# Substitutions in an antibody Fv against an outer membrane lipoprotein

The target is an outer membrane lipoprotein from Hyphomicrobiales, possibly one domain of it: MRTVRLLAASAALATLAGCQMAGPGSGPVVRAPSGVEGDWVGTDGVAVSRFSNGAFETYARDTGNKLAQGSYTMRDSRTIDITLTSLIRQTTSSVACSMATPSQLNCTSSTGNQFVLVRRSGVS

The starting binder is an antibody Fv: VH: QVQLVQSGAEVKKPGASVKVSCKASGYTFTDYLINWMRQAPGQGLEWMGWIDSDPGDTKYADKFQGRVTFTLDTSISTAYMELSRLRSDDTAVYYCARGSTVQGGALVYWGQGTLVTVSS VL: DVVMTQSPLSLPVTLGQPASISCRSSQSVENLFEDTSLHWYLQKPGQSPQLLIYKASSRASGVPDRFSGSGSGTDFTLKISRVEAEDVGVYYCMQTNLLPPTFGQGTKLEIK

This is the structural model for those sequences.
């Protein structure tokens, strides 16, 4: 997600005393995939993790059943903070992931466990 | 019944390439990774990498990066491993194995192995 | 890389007696779901490896209940309560949590 709220309603950023000119940028906002959004697979192939619009969800690769859900925020362009709840164990965890490359996240849970997510590319 | 059937043994000279096939049956091919391992005579198992059957993404062990290529033909549920610039220490049995989901990524089903002998 | 260290590397056992194999990882192999991504395989002479135990303690389908796995963190054990002739082969532990997935060196079990 992320819709640019560049509209006049963002009054803190734009003075309402300014001219109301229709800008050339009124066409569709195409967001390039930001660093983390999309599907990622654990190195063992068990599950697909999806980052979308602040939501973090994990699905079993073969069944599509949801295994975990939660949210994420970007601490910076390469660091992601995740809060997730395992639907199997009914436990909530904090995870920090670092983007080692555009296609690899190195993650550490609040209990010190480390794991890796690898970006799943689109079918071409 | 899940099966992985590999192509037959190969004898190659140093500098050549080899391509091993792994035909899968008995499951939905696109649901799982295919892992490739090798085992030199009298030695342990060594992971070479995996290919994601959908969408075809690959991960190679650093040791093989630049020499190995994994490919697929999903229409016949077959994975391929090609190793180039062969050396005598590439003599090994090469295995494909299917990953898992419920079993935590364990390699549940293995091909029968393909012996590749590299000698002058 | 996560180093998986097996002990012993050679294990002669009298038929009918118990056997125990240790696997130590250089770091924790617990995944996102707090499952232990540590698996045990048997490679019988002339055969492909076969899965015995997954997630440290769960028996794979068709594996006799004389095989059991235990452990957590970095220390894992495979036990055979009563060794039979068909158990001869090389046993490997494997972690699948971190790249690259890695195997132990193998433990060769023989009947003495």
């Amino acid at each position: 997600m992320r819709t640019v709220r560049l509209l006049a309603a963002s009054a803190a950023l734009a003075t309402l005393a300014g001219c109301q000119m229709a800008g050339p940028g009124s066409g569709p906002v195409v967001r390039a995939p930001s660093g983390v959004e999309g599907d990622w697979v654990g190195t063992d192939g068990v599950a697909v993790s999806r980052f979308s619009n602040g939501a973090f969800e994990t699905y079993a690769r073969d069944t599509g059943n949801k295994l975990a859900q939660g949210s994420y925020t970007m601490r910076d362009s390469r660091t992601i903070d995740i809060t997730l709840t395992s639907l199997i164990r009914q436990t909530t965890s904090s995870v920090a992931c670092s983007m080692a490359t555009p296609s690899q996240l190195n993650c550490t849970s609040s209990t010190g466990n480390q794991f890796v997510l690898v970006r799943r590319s689109g079918v071409s | 019944q899940v099966q992985l059937v590999q192509s037959g043994a190969e004898v190659k000279k140093p500098g050549a390439s080899v391509k091993v096939s792994c035909k899968a049956s008995g499951y939905t091919f696109t649901d799982y990774l295919i892992n490739w391992m090798r085992q030199a005579p009298g030695q342990g198992l060594e992971w070479m990498g995996w290919i994601d059957s959908d969408p075809g993404d690959t991960k190679y062990a650093d040791k093989f990066q630049g020499r190995v290529t994994f490919t697929l033909d999903t229409s016949i549920s077959t994975a391929y491993m090609e190793l180039s610039r062969l050396r005598s220490d590439d003599t090994a049995v090469y295995y494909c194995a299917r990953g898992s989901t419920v079993q935590g990524g364990a390699l549940v089903y293995w091909g029968q192995g393909t012996l590749v002998t590299v000698s002058s | 890389d996560v180093v998986m260290t097996q002990s012993p590397l050679s294990l002669p056992v009298t038929l009918g007696q118990p056997a125990s194999i240790s696997c130590r990882s250089s770091q924790s192999v617990e995944n996102l779901f707090e499952d232990t991504s540590l698996h045990w395989y048997l490679q019988k002479p002339g055969q492909s490896p076969q899965l015995l135990i997954y997630k440290a303690s769960s028996r794979a389908s068709g594996v006799p209940d004389r095989f059991s796995g235990s452990g957590s963190g970095t220390d894992f054990t495979l036990k055979i309560s009563r060794v039979e002739a068909e158990d001869v082969g090389v046993y490997y532990c494997m972690q699948t949590n971190l790249l690259p997935p890695t195997f132990g060196q193998g433990t060769k079990l023989e009947i003495k």

Binder residues carry the prefix H: (heavy chain) or L: (light chain), and target residues have none. Numbering is sequential along each chain and follows no antibody scheme. All structures and binding outcomes here are computed, not measured.

In the starting model, the heavy chain meets target loops bearing R61, D62, R120 and S121. The light chain covers a largely nonpolar patch around L67, L84 and F115, and also reaches R89 and N113. Both chains contact the loop from T43 to V46. Each round is compared with the reference, the best design so far.

## Round 1: L:P101Y

The likely effect of L:P101Y is that binding gets much stronger. The proline in CDR-L3 has no steady contact with the target, whereas tyrosine hydrogen-bonds to the T43 backbone and lies against T43 and D44. H:W50 also settles against T43. This added grip on the loop plausibly outweighs the losses elsewhere, including a backbone hydrogen bond from L:T96. The variant becomes the reference.

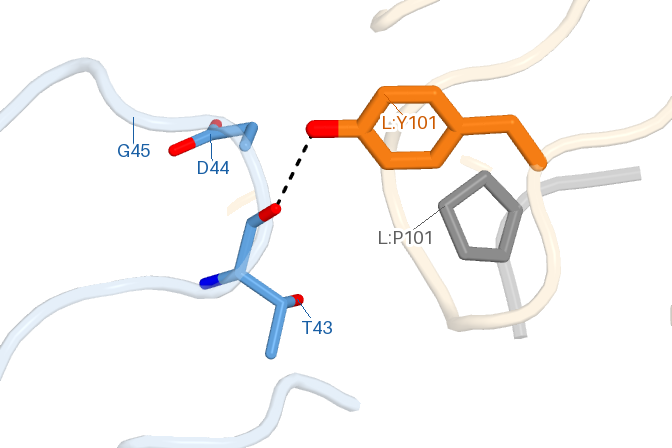
L:P101Y beside T43, D44 and G45, with the old side chain gray, the new one orange and target residues blue. Here and below, any dashes link polar atoms that lie close in one sampled model; only those that persist from model to model count as bonds in the text.

## Round 2: H:Y32N

H:Y32N gives a much worse predicted binder. The CDR-H1 tyrosine both rests against D62 and hydrogen-bonds to it, but asparagine only grazes R61. Its neighbors H:T30 and H:D31 also lose contacts with R61 and D62, respectively. Asparagine is probably too short to do the ring's work, and the reference stands.

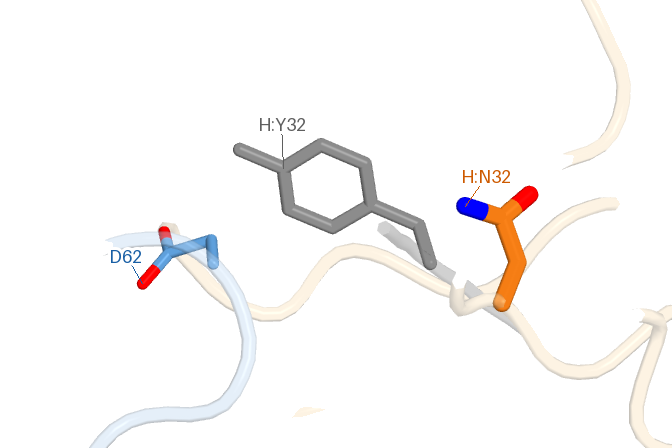
H:Y32N beside target residue D62.

## Round 3: L:T96G

With L:T96G, the modelled binder appears to hold the target much less tightly. This CDR-L3 position makes little contact either way: threonine brushes D44, and glycine brushes T43. However, H:W50 loses its packing against T43, as does L:F33 against A47. Threonine may support loop shapes that flexible glycine cannot, and it is retained.

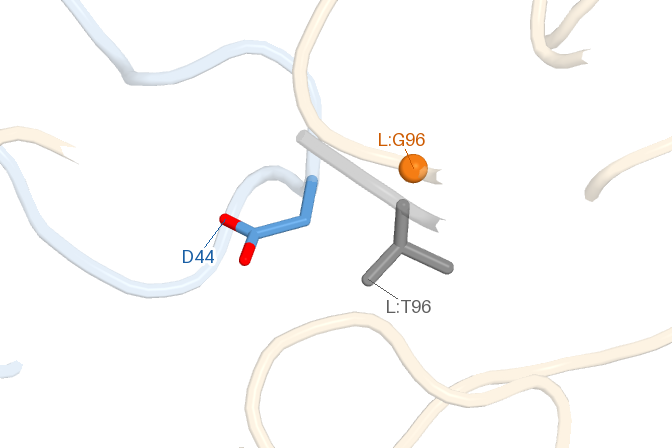
L:T96G beside target residue D44.

## Round 4: H:T101L + L:Y101H

H:T101L + L:Y101H is expected to make binding much weaker. In CDR-H3, leucine keeps the contact with V46 and reaches A60 and L67, but gives up threonine's packing and hydrogen bond with D62. In CDR-L3, histidine preserves the T43 contacts but no longer lies against D44. Either loss could matter, and neither substitution is kept.

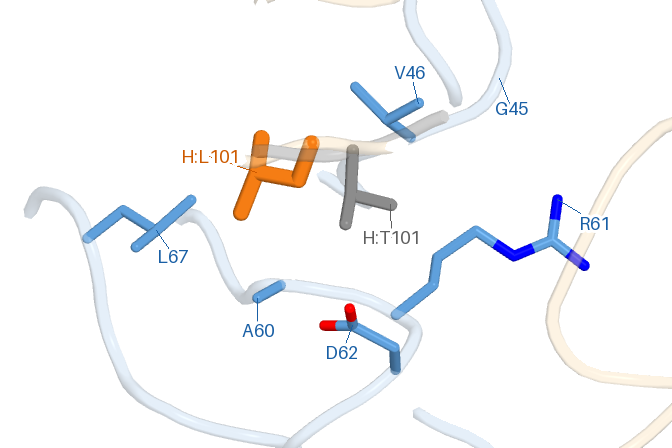
H:T101L among V46, A60, D62 and L67.

## Round 5: H:D52W + H:D54F

H:D52W + H:D54F yields a far worse binder by prediction. In the reference CDR-H2, H:D52 forms a salt bridge with R61, and the H:D54 backbone hydrogen-bonds to R61 and R120. The variant cannot be placed reliably, so its contacts are unknown. Bulky aromatics plausibly suit these arginines less well than small acids do. Both aspartates stay.

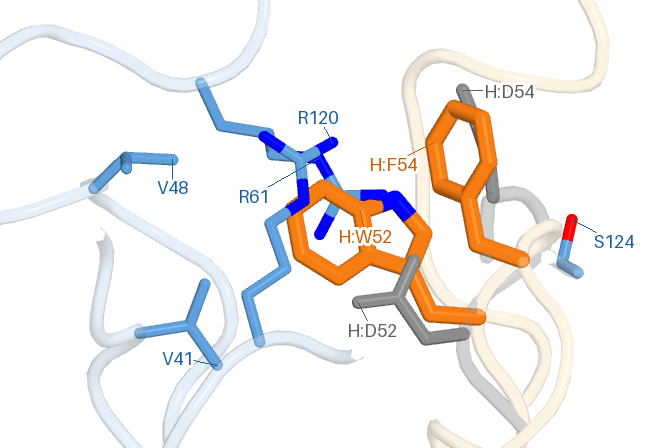
H:D52W + H:D54F laid onto the reference pose, near V41, V48, R61 and R120.

## Round 6: H:S53N + L:N31H

With H:S53N + L:N31H, the Fv is predicted to bind far less tightly. In the reference, H:S53 in CDR-H2 only skims R61, and L:N31 in CDR-L1 only skims D44. The variant has no dependable pose, and such faint contacts do not explain the result. The reference is unchanged.

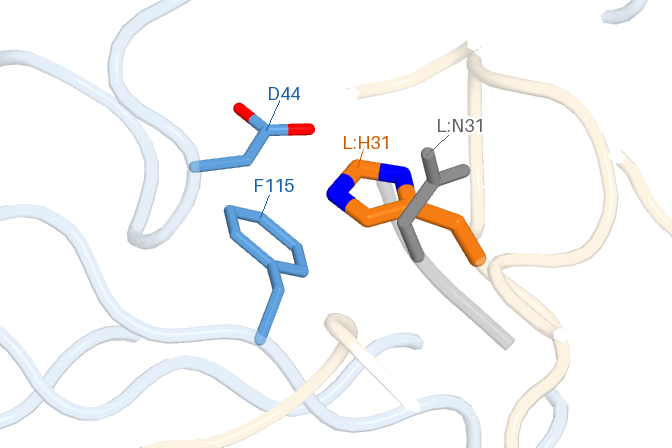
L:N31H near D44 and F115.

## Round 7: H:G56N + H:G105N

The computed effect of H:G56N + H:G105N is much weaker binding. H:G56 in CDR-H2 has no stable target contact, and H:G105 in CDR-H3 lightly touches D44 and V46. Where the variant sits is uncertain. Glycine permits tight turns and close approaches, which one or both loops may need. Both glycines remain.

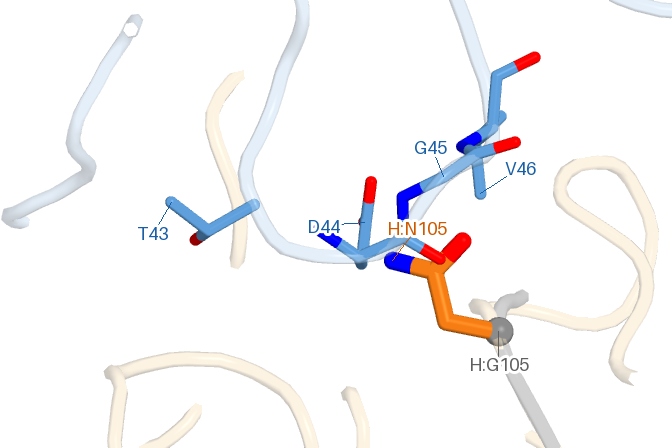
H:G105N laid onto the reference pose, beside T43, D44, G45 and V46.

## Round 8: H:L33Q

H:L33Q makes a much poorer predicted binder. The CDR-H1 leucine rests on G45, while the glutamine variant cannot be positioned with confidence. Covering a glycine means lying close to the target backbone, where a polar amide might be buried without partners. Leucine stays.

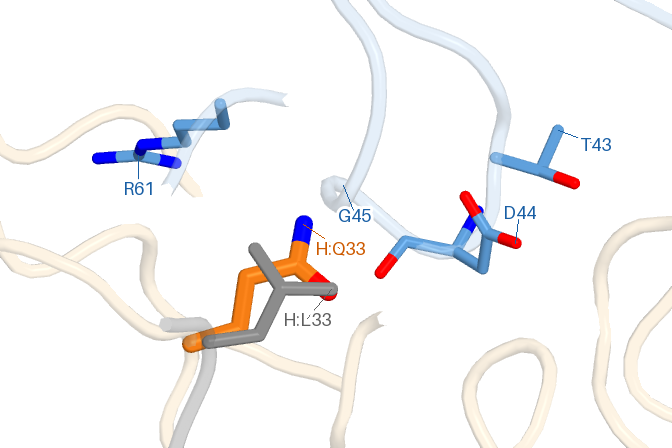
H:L33Q near T43, D44, G45 and R61.

## Round 9: H:K59R

With H:K59R, the binder appears to bind less tightly in the model. Both lysine and arginine lie against V118 from CDR-H2, and the charge is unchanged. Elsewhere, L:L32 loses contact with L84, but the local contacts offer no clear explanation. Lysine is retained.

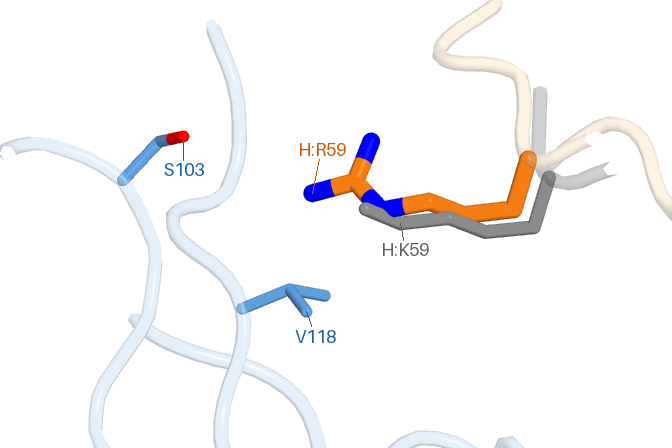
H:K59R near S103 and V118.

## Round 10: L:E30D + L:L98T

The predicted effect of L:E30D + L:L98T is that binding gets much weaker. In CDR-L1, the shorter aspartate loses glutamate's hydrogen bond and packing with N113. In CDR-L3, threonine loses leucine's contact with F115. The hydrogen bond from L:Q27 to Q114 also disappears. Shortening both side chains seems to loosen the hold on this strand, and neither substitution is kept.

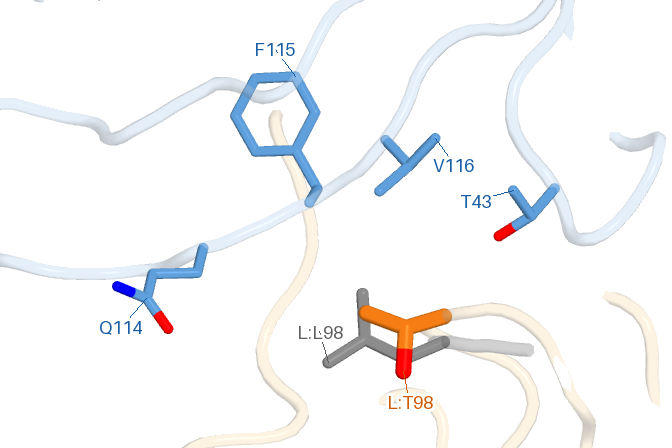
L:L98T near T43, Q114, F115 and V116.

## Round 11: H:K59W + H:T101D

H:K59W + H:T101D gives a worse computed binder. Tryptophan keeps the V118 contact and adds a hydrogen bond to Q104. Aspartate, however, loses threonine's hold on D62 and scarcely reaches V46. The pose shifts, and H:Y32 also parts from D62. Repulsion between the new acid and D62 may contribute, although the pair does not isolate it. The reference stands.

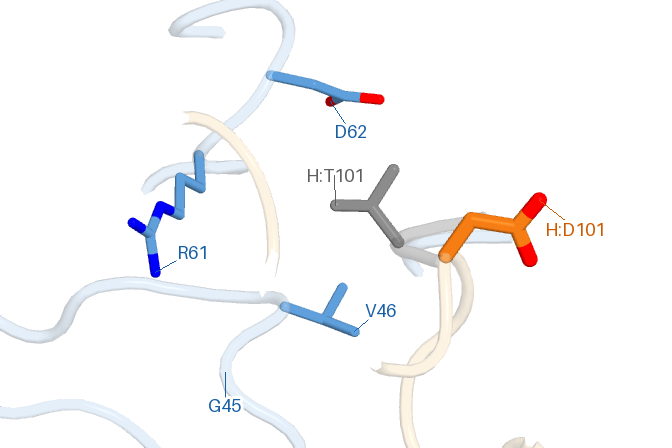
H:T101D beside G45, V46, R61 and D62.

## Round 12: H:P55N + L:E30V

With H:P55N + L:E30V, the Fv is expected to bind more tightly. In CDR-H2, proline's packing against R120 and S121 gives way to a hydrogen bond from asparagine to the S121 backbone. Neighboring H:D54 trades its backbone hydrogen bonds for a salt bridge with R120, perhaps because removing proline frees the loop. Valine still lies against N113 without hydrogen-bonding to it, and L:L32 loses contact with L84. Neither substitution can be credited alone, and both enter the reference.

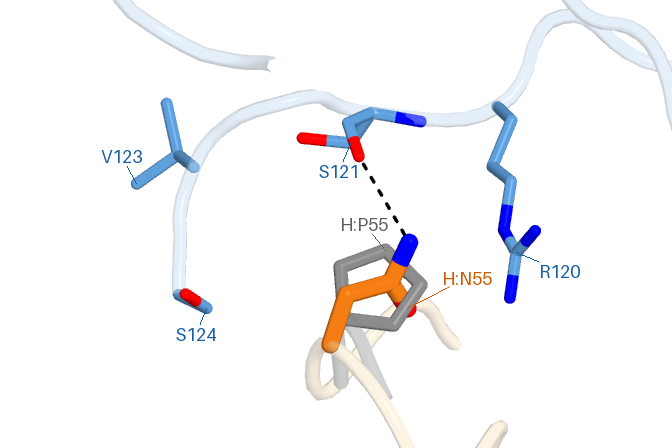
H:P55N near R120, S121, V123 and S124.

## Round 13: H:G104A + L:L32D

H:G104A + L:L32D is predicted to weaken binding greatly. Alanine in CDR-H3 brushes D44 and V46, just as glycine does. Aspartate in CDR-L1 keeps leucine's contact with F115 but brings a negative charge close to D44. An acid beside both an aromatic ring and another acid is the likelier cause. Neither substitution is carried forward.

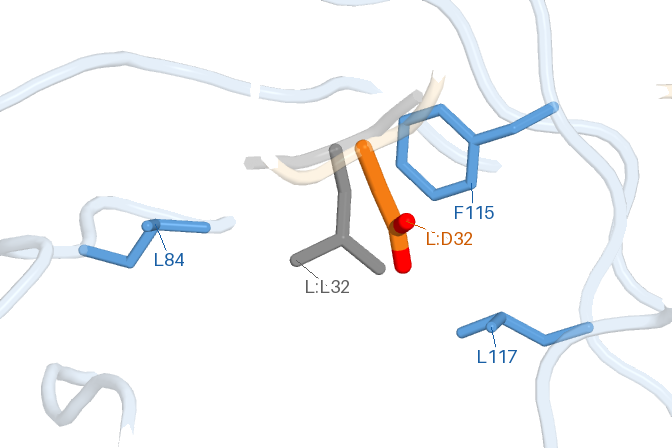
L:L32D near L84, F115 and L117.

## Round 14: H:W50S + L:L98Q

H:W50S + L:L98Q produces a worse predicted binder. In CDR-H2, serine loses tryptophan's hydrogen bond to the T43 backbone and finds no lasting replacement. Glutamine exchanges leucine's packing against F115 for a hydrogen bond to the Q114 backbone. That bond apparently cannot offset the combined losses, and the reference is unchanged.

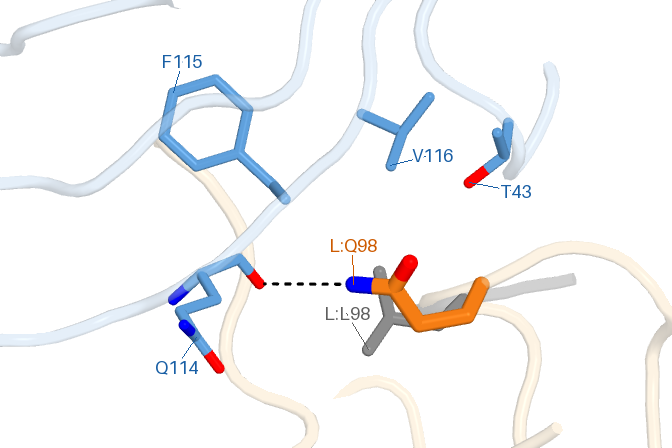
L:L98Q near T43, Q114, F115 and V116.

## Round 15: L:F33L + L:N97L

With L:F33L + L:N97L, the modelled binder appears to bind more tightly. In CDR-L1, leucine gives up phenylalanine's contacts with A47 and T58 but keeps those with L67 and R89. In CDR-L3, leucine retains the backbone hydrogen bond to T43 and trades a hydrogen bond to Q114 for packing against D44 and F115. L:L32 now reaches F56 and L84, while L:Y101 stops packing against D44. The pair probably improves the fit to the nonpolar patch, and both substitutions are kept.

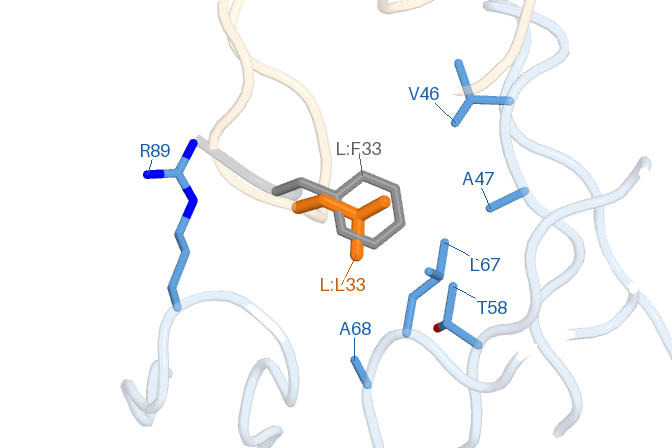
L:F33L among A47, T58, L67 and R89.

## The final design

The best design overall carries H:P55N + L:E30V + L:F33L + L:N97L + L:P101Y: VH: QVQLVQSGAEVKKPGASVKVSCKASGYTFTDYLINWMRQAPGQGLEWMGWIDSDNGDTKYADKFQGRVTFTLDTSISTAYMELSRLRSDDTAVYYCARGSTVQGGALVYWGQGTLVTVSS VL: DVVMTQSPLSLPVTLGQPASISCRSSQSVVNLLEDTSLHWYLQKPGQSPQLLIYKASSRASGVPDRFSGSGSGTDFTLKISRVEAEDVGVYYCMQTLLLPYTFGQGTKLEIK

It is predicted to bind much more strongly than the starting Fv, and its interface is modelled with confidence.

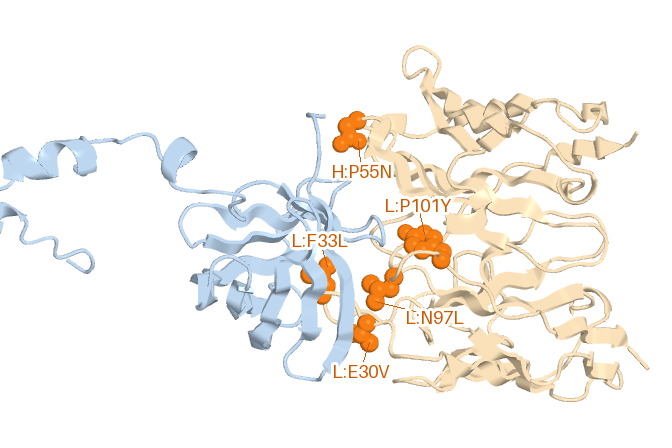
The final complex, with the target pale blue, the binder pale orange and side chains that differ from the start as orange spheres.

## What this target wants from a binder

The predictions favor a close grip on the T43–V46 loop. Tyrosine at L:101, which offers a ring and a hydrogen bond to T43, is the only gain isolated by a single substitution. H:L33 covers G45, and H:W50 bonds to the T43 backbone.

At the charged loops, the favored design sets acids against arginines: H:D52 with R61, H:D54 with R120 and L:D35 with R89. D62 takes neutral hydrogen-bond donors, H:Y32 and H:T101, and the S121 backbone takes H:N55.

Around L67, L84 and F115, the predictions favor leucines at L:32, L:33, L:97 and L:98, although this evidence comes from paired substitutions.

They argue against new acids near D44 or D62, bulky aromatics replacing H:D52 and H:D54 together, and polar replacements for the contacting leucines. Residues with little contact also deserve caution, since L:T96 and perhaps the heavy-chain loop glycines may hold their neighbors in place.